# Side-chain changes in a nanobody designed against TatB

The starting design was a 116-residue nanobody (VHH), modelled against a helix, a strand and adjoining loops of the preprotein translocase subunit TatB from a Nitrososphaerota archaeon. Nothing was measured at the bench: all structures and effects on binding were computed.

Target sequence, possibly one domain of the protein: MSKEIEISNEEITELETNSSSIDMEGEVCPYPQIIAREELKKIEPGGIVIIKTDHVMATKAVPQSVIEEISKYGIWKSGAGQYKIVLWKKSK

Starting nanobody: QLQLVESGGGLVQAGGSLRLSCTASGSVRYMGWFRQGPGKEREFVAYINWEGGSTYYADSVKGRFTISRDNAKNTLYLQMNSLKSEDTAVYYCAAHTAGKHQKKVWGKGTRVTVSS

The predicted pose of the binder on its target:
Amino acid sequence: MSKEIEISNEEITELETNSSSIDMEGEVCPYPQIIAREELKKIEPGGIVIIKTDHVMATKAVPQSVIEEISKYGIWKSGAGQYKIVLWKKSK
Amino acid sequence: QLQLVESGGGLVQAGGSLRLSCTASGSVRYMGWFRQGPGKEREFVAYINWEGGSTYYADSVKGRFTISRDNAKNTLYLQMNSLKSEDTAVYYCAAHTAGKHQKKVWGKGTRVTVSS
Repeated sequence: MSKEIEISNEEITELETNSSSIDMEGEVCPYPQIIAREELKKIEPGGIVIIKTDHVMATKAVPQSVIEEISKYGIWKSGAGQYKIVLWKKSK
Repeated sequence: QLQLVESGGGLVQAGGSLRLSCTASGSVRYMGWFRQGPGKEREFVAYINWEGGSTYYADSVKGRFTISRDNAKNTLYLQMNSLKSEDTAVYYCAAHTAGKHQKKVWGKGTRVTVSS
């Protein structure tokens, strides 16, 4: 089963207000994957990390690189080529 | 505002060494080096997690480059050994600010030219 969920415009706003976020625009692989893994280590189980990127490849590479550490993820995209990768850390 | 100041670039012959420095004006969470060669896209070189000191290197520089930090001077270093012409690039220091919403900050770059 896919761990990917849909994220609405309303949901992404609330998620950003309540979660840690990292600006990774302009970054190329493998750096976003490295940072995602480091941030997941630092947050509490069940916590959320948001990665901002303008590289569509990262929206596939980042969740896959940490798939064993997360319970689900979502990709939100703007109409201007910007993406937000939302990662939920496993509860245990 | 977080500012990054790089130094140490220059002209060096193949097989030689250079040490780059980057001083941050405030608190950082991650710092790293990136480079952009002539006609190429910017690429990742190395990073360091400031708190724990963990490091990661691009495959093309493993064994030749060493990233390190001096916490007291708030300064990042890149020791580049066994330089090749392919290492010719503008090298950029980059950092993420500390805090809940981490912002990316770039230095202006320092040029490294490796001649044969």

Residues are numbered sequentially along each chain, without an antibody numbering scheme. Nanobody residues Y30, F34, F44, Y47 and Y56 formed an aromatic face over the target's hydrophobic patch of P30, Y31, I34 and I35. Beside it, the nanobody's K100 and Q102 paired backbone to backbone with the target strand running from S21 to D23. Acidic target residues bordered the patch: E27 formed a salt bridge with nanobody K104, E39 formed another with nanobody R29, and E38 accepted a hydrogen bond from nanobody N49.

Each mutant was compared with the template, meaning the best design up to that point.

## 1. Q102I

Q102I left predicted binding essentially unchanged, and the template stayed as it was. Isoleucine kept the backbone hydrogen bonds to target S21 and D23 and still lay against I22, but gave up glutamine's hydrogen bond to E39. Packing shifted nearby: nanobody Y30 traded target E39 for K42, nanobody Y56 gained target E38, and nanobody H96 lost target I22.

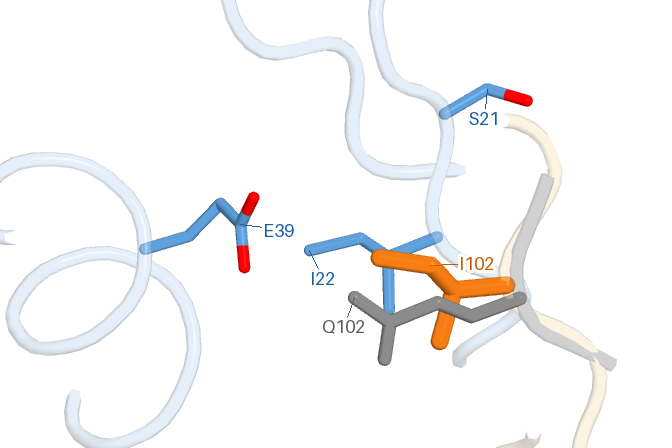
Q102I, with the old side chain in gray, the new one in orange and target S21, I22 and E39 in blue. Only one of the repeated predictions is pictured each time, with dashes for its possible hydrogen bonds; the text counts only contacts that most of the models share.

## 2. H101T

H101T was predicted to weaken binding. Histidine had formed a hydrogen bond with S21 in the target strand, and the mutant could not be placed reliably. Threonine may be too short to supply the same bond.

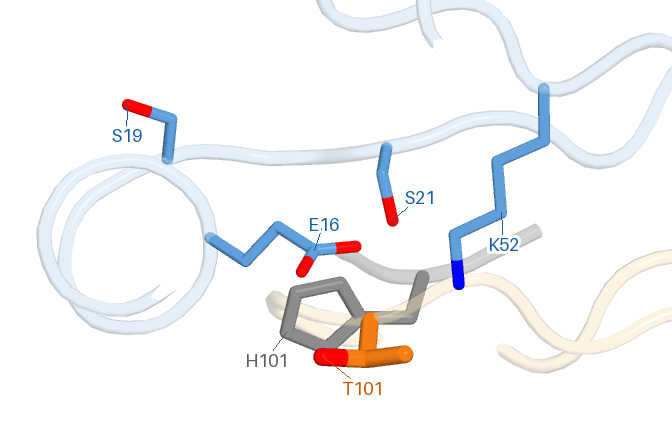
H101T, shown with target E16, S19, S21 and K52.

## 3. Q102L

Computed binding went up with Q102L, and this mutant became the template. Like isoleucine, leucine lost the hydrogen bond to target E39 while retaining the strand pairing and the contact with target I22. Its own contacts therefore did not explain why it fared better. Leucine branches farther from the backbone, which may have let it offer a hydrophobic surface without disturbing its neighbors.

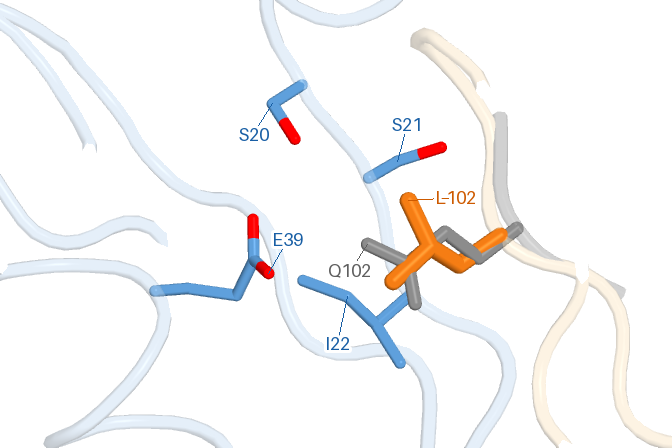
Q102L beside target S20, S21, I22 and E39.

## 4. K104R

K104R made no appreciable difference to computed binding and was not adopted. Arginine rested against E27 in the target loop and formed a salt bridge with it, just as lysine had. Either long, positively charged side chain appeared to serve.

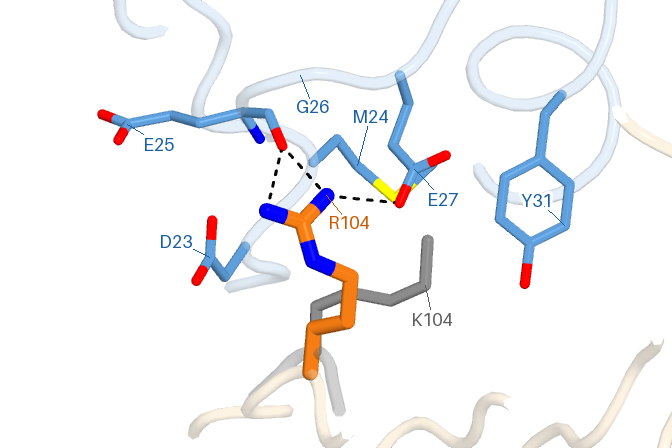
K104R with target residues D23 through E27 and Y31.

## 5. N49R

With N49R, computed binding went down. Asparagine's hydrogen bond to E38 on the target helix disappeared, and the longer arginine lay against target K42 instead. A positive charge might seem a good match for a glutamate, but this one ended up beside a lysine, where repulsion probably added to the cost of the lost bond.

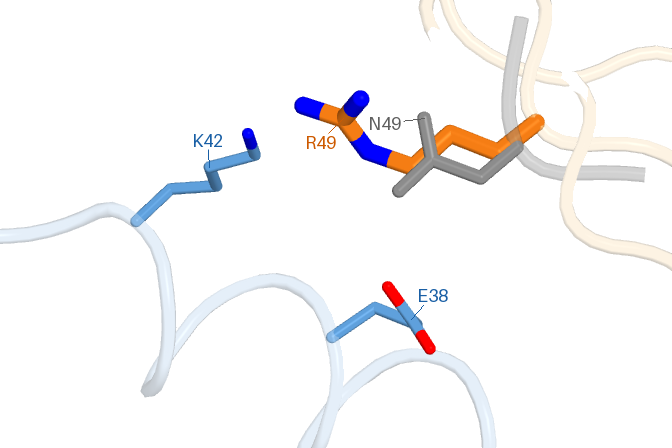
N49R near target E38 and K42.

## 6. Y30V

Y30V was predicted to weaken binding greatly. Tyrosine had covered I35, E38 and E39 on the target helix, forming hydrogen bonds to both the side chain and the backbone of E39. No dependable pose emerged for the mutant, but valine presumably lacked both the reach and the polar group needed to replace those contacts.

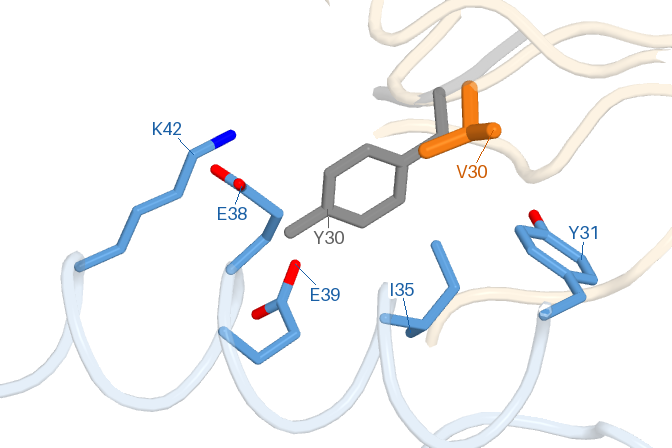
Y30V with target Y31, I35, E38, E39 and K42.

## 7. Y30R

Computed binding fell steeply with Y30R. Again the mutant's placement was uncertain, so its contacts could not be read. Arginine offers length and a charge complementary to target E38 and E39, yet these were apparently no substitute for the tyrosine's flat ring and hydroxyl.

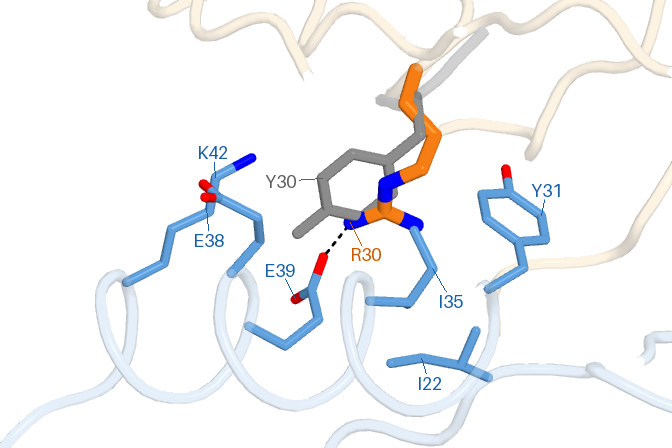
Y30R with target I22, Y31, I35, E38, E39 and K42.

## 8. K104Y

The change K104Y lowered predicted binding. Tyrosine formed a hydrogen bond with target E27 and touched both that residue and target Y31, but the salt bridge was gone. Since arginine had been tolerated here, the positive charge seemed to be worth more than the added aromatic contact.

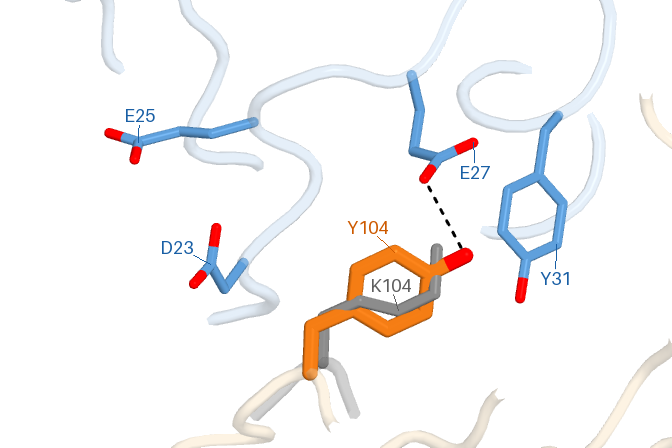
K104Y alongside target D23, E25, E27 and Y31.

## 9. Y30P

Binding was predicted to weaken with Y30P. Proline made no lasting contact with the target, leaving the tyrosine's hold on the helix unreplaced. Salt bridges from nanobody R29 and E51 to target E39 and K42, respectively, also vanished, as did the hydrogen bond from nanobody H96 to the backbone of target D23. Proline's constrained backbone may have helped spread the disturbance.

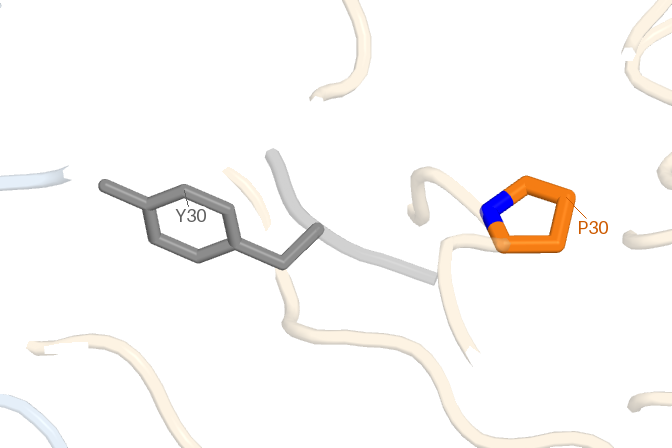
Y30P, with the old binder laid onto the new pose and no target residue close enough to be drawn.

## 10. Y30E

Y30E sent computed binding down. In place of the tyrosine's packing and hydrogen bonds, glutamate formed a salt bridge with target K42, while nanobody E51 lost its own bridge to that lysine. The new carboxylate also sat close to target E39, a likely source of repulsion. An added salt bridge between nanobody R42 and target E27 evidently did not compensate.

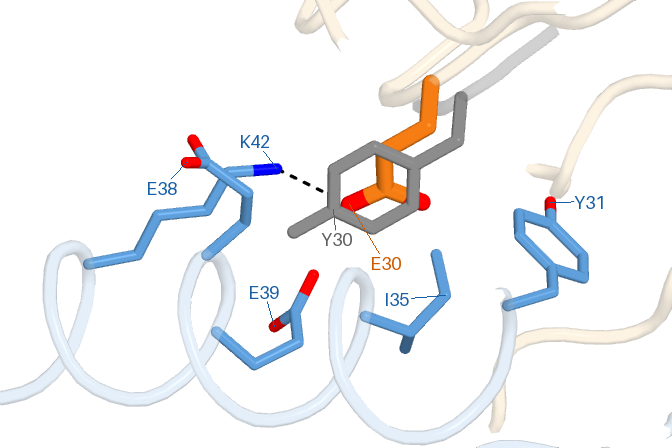
Y30E among target Y31, I35, E38, E39 and K42.

## 11. N49F

The N49F mutant was predicted to bind more weakly than the template. Phenylalanine spread over target I34, I35 and E38 but could not keep asparagine's hydrogen bond to E38. Elsewhere, nanobody Y47 gained a hydrogen bond to target Y31, and nanobody E51 lost its salt bridge with target K42. Together with N49R, this suggested that a small polar partner for the glutamate suited the position better than a bulky side chain.

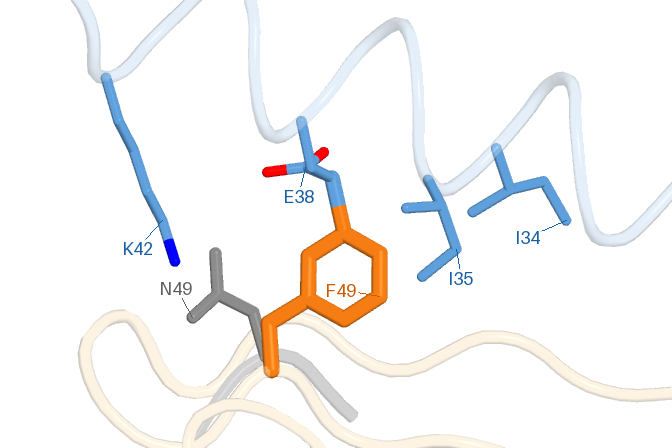
N49F with target I34, I35, E38 and K42.

## 12. G32A

G32A was predicted to strengthen binding greatly, and it joined Q102L in the template. Glycine had made no persistent contact with the target, whereas alanine's methyl group met Y31 on the target helix. Nanobody K104 also gained a hydrogen bond to the backbone of target E25. The methyl probably filled a small gap in the aromatic face, and it may also have steadied the backbone, since alanine is less flexible than glycine.

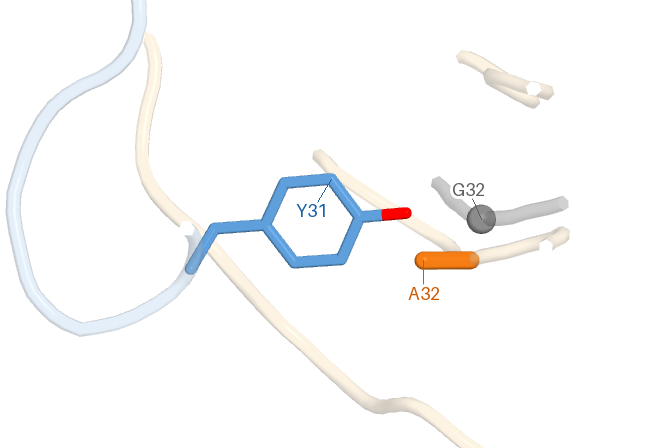
G32A next to target Y31.

## 13. A32M

Computed binding dropped sharply with A32M. Methionine still touched target Y31, while nanobody H96 gained a hydrogen bond to that tyrosine and nanobody Y47 lost contact with target I35. These shifts alone hardly accounted for so large a fall. One plausible reading is that a space suited to a methyl group was overfilled.

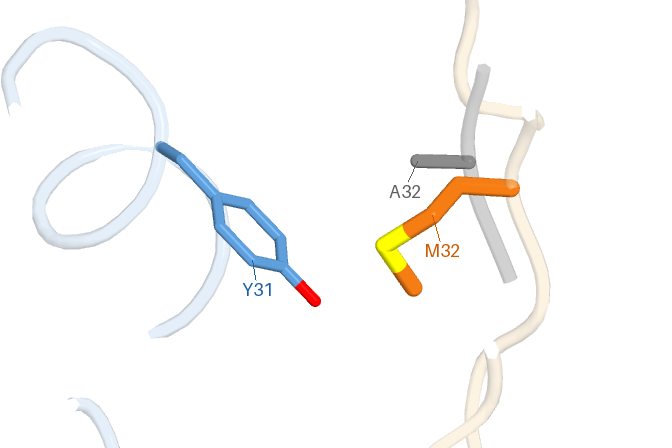
A32M next to target Y31.

## 14. Y56L

Y56L weakened binding in the prediction. Leucine preserved the contact with target I34 but, having no hydroxyl, lost the hydrogen bond to target E38. Among other shifts, nanobody Y47 parted from target I35, and nanobody K103 came near the like charge of target K52. Tyrosine probably suited this edge of the patch because it could serve a hydrophobic and an acidic neighbor at once.

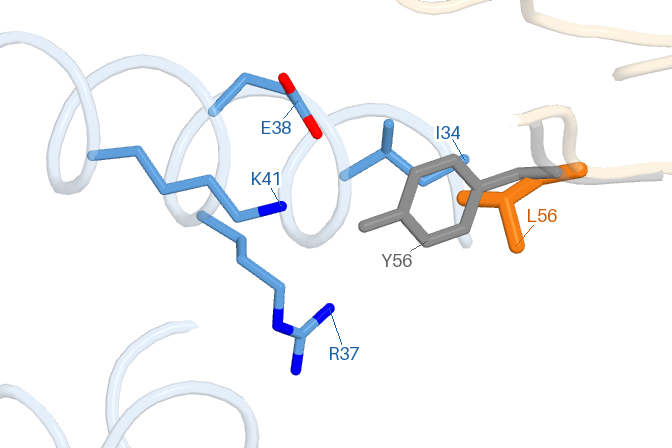
Y56L with target I34, R37, E38 and K41.

## 15. R29N

With R29N, predicted binding declined. Arginine had formed a salt bridge with target E39 while lying near the positive charge of target K42. Asparagine replaced that like-charge pairing with a hydrogen bond to K42 but gave up the bridge, which was apparently the more valuable interaction.

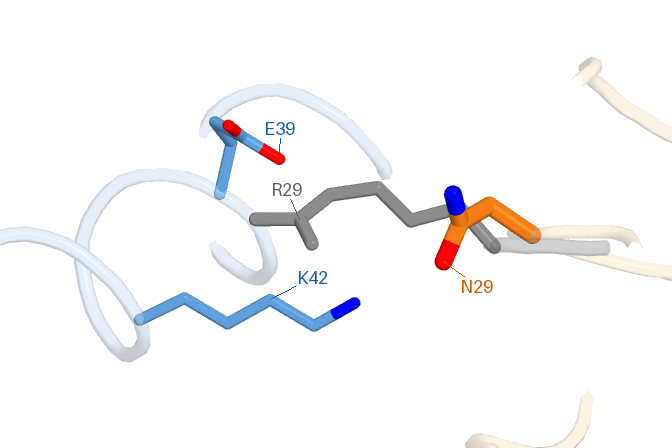
R29N near target E39 and K42.

## 16. Y47H

Computed binding went down for Y47H. Tyrosine had lain across target I34, I35 and E38, with a hydrogen bond to E38. Histidine kept the I34 contact but otherwise engaged target Y31, through packing and a hydrogen bond. Although nanobody S54 and Y56 made new contacts with target E38, the smaller, more polar ring probably covered the helix less well.

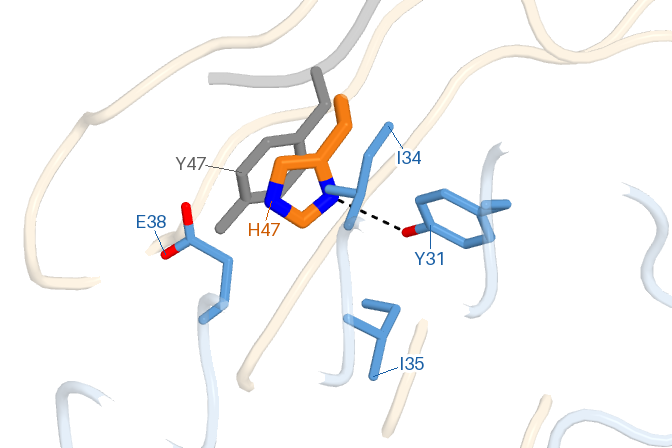
Y47H with target Y31, I34, I35 and E38.

## What the target wants from a binder

The best design carried G32A/Q102L. It was predicted to bind far more strongly than the starting nanobody, and its interface was modelled with confidence.

Final sequence: QLQLVESGGGLVQAGGSLRLSCTASGSVRYMAWFRQGPGKEREFVAYINWEGGSTYYADSVKGRFTISRDNAKNTLYLQMNSLKSEDTAVYYCAAHTAGKHLKKVWGKGTRVTVSS

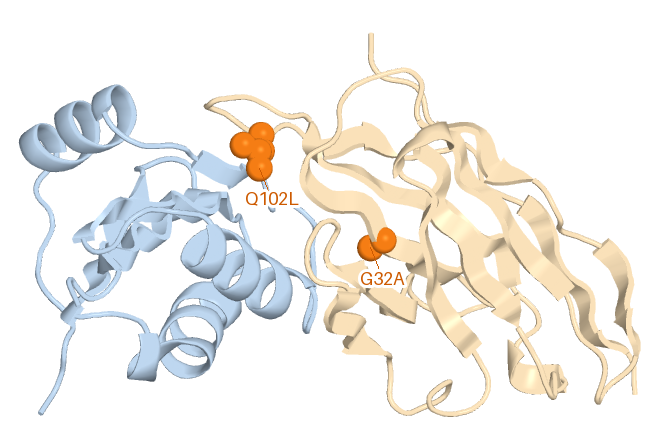
The whole final complex, with the target in pale blue, the nanobody in pale orange and the G32A/Q102L side chains as orange spheres.

The predictions favor a closely fitted aromatic face over target Y31, I34 and I35. Nanobody tyrosines 30, 47 and 56 combined packing with hydrogen bonds to target E38 or E39, and every replacement tried lowered computed binding. Nanobody F34 and F44 completed this face but were not varied. At position 32, alanine was strongly preferred to both glycine and methionine.

Along the target strand, the predictions favor backbone pairing through nanobody residues 100 and 102, with histidine at 101 and leucine at 102. Around the acidic border, they favor arginine at 29 for target E39, a small hydrogen-bond donor such as asparagine at 49 for target E38, and lysine or arginine at 104 for target E27. They disfavor removing the tyrosines, adding bulk at 32 or 49, exchanging the salt bridges for neutral contacts, and introducing like charges beside target E39 or K42.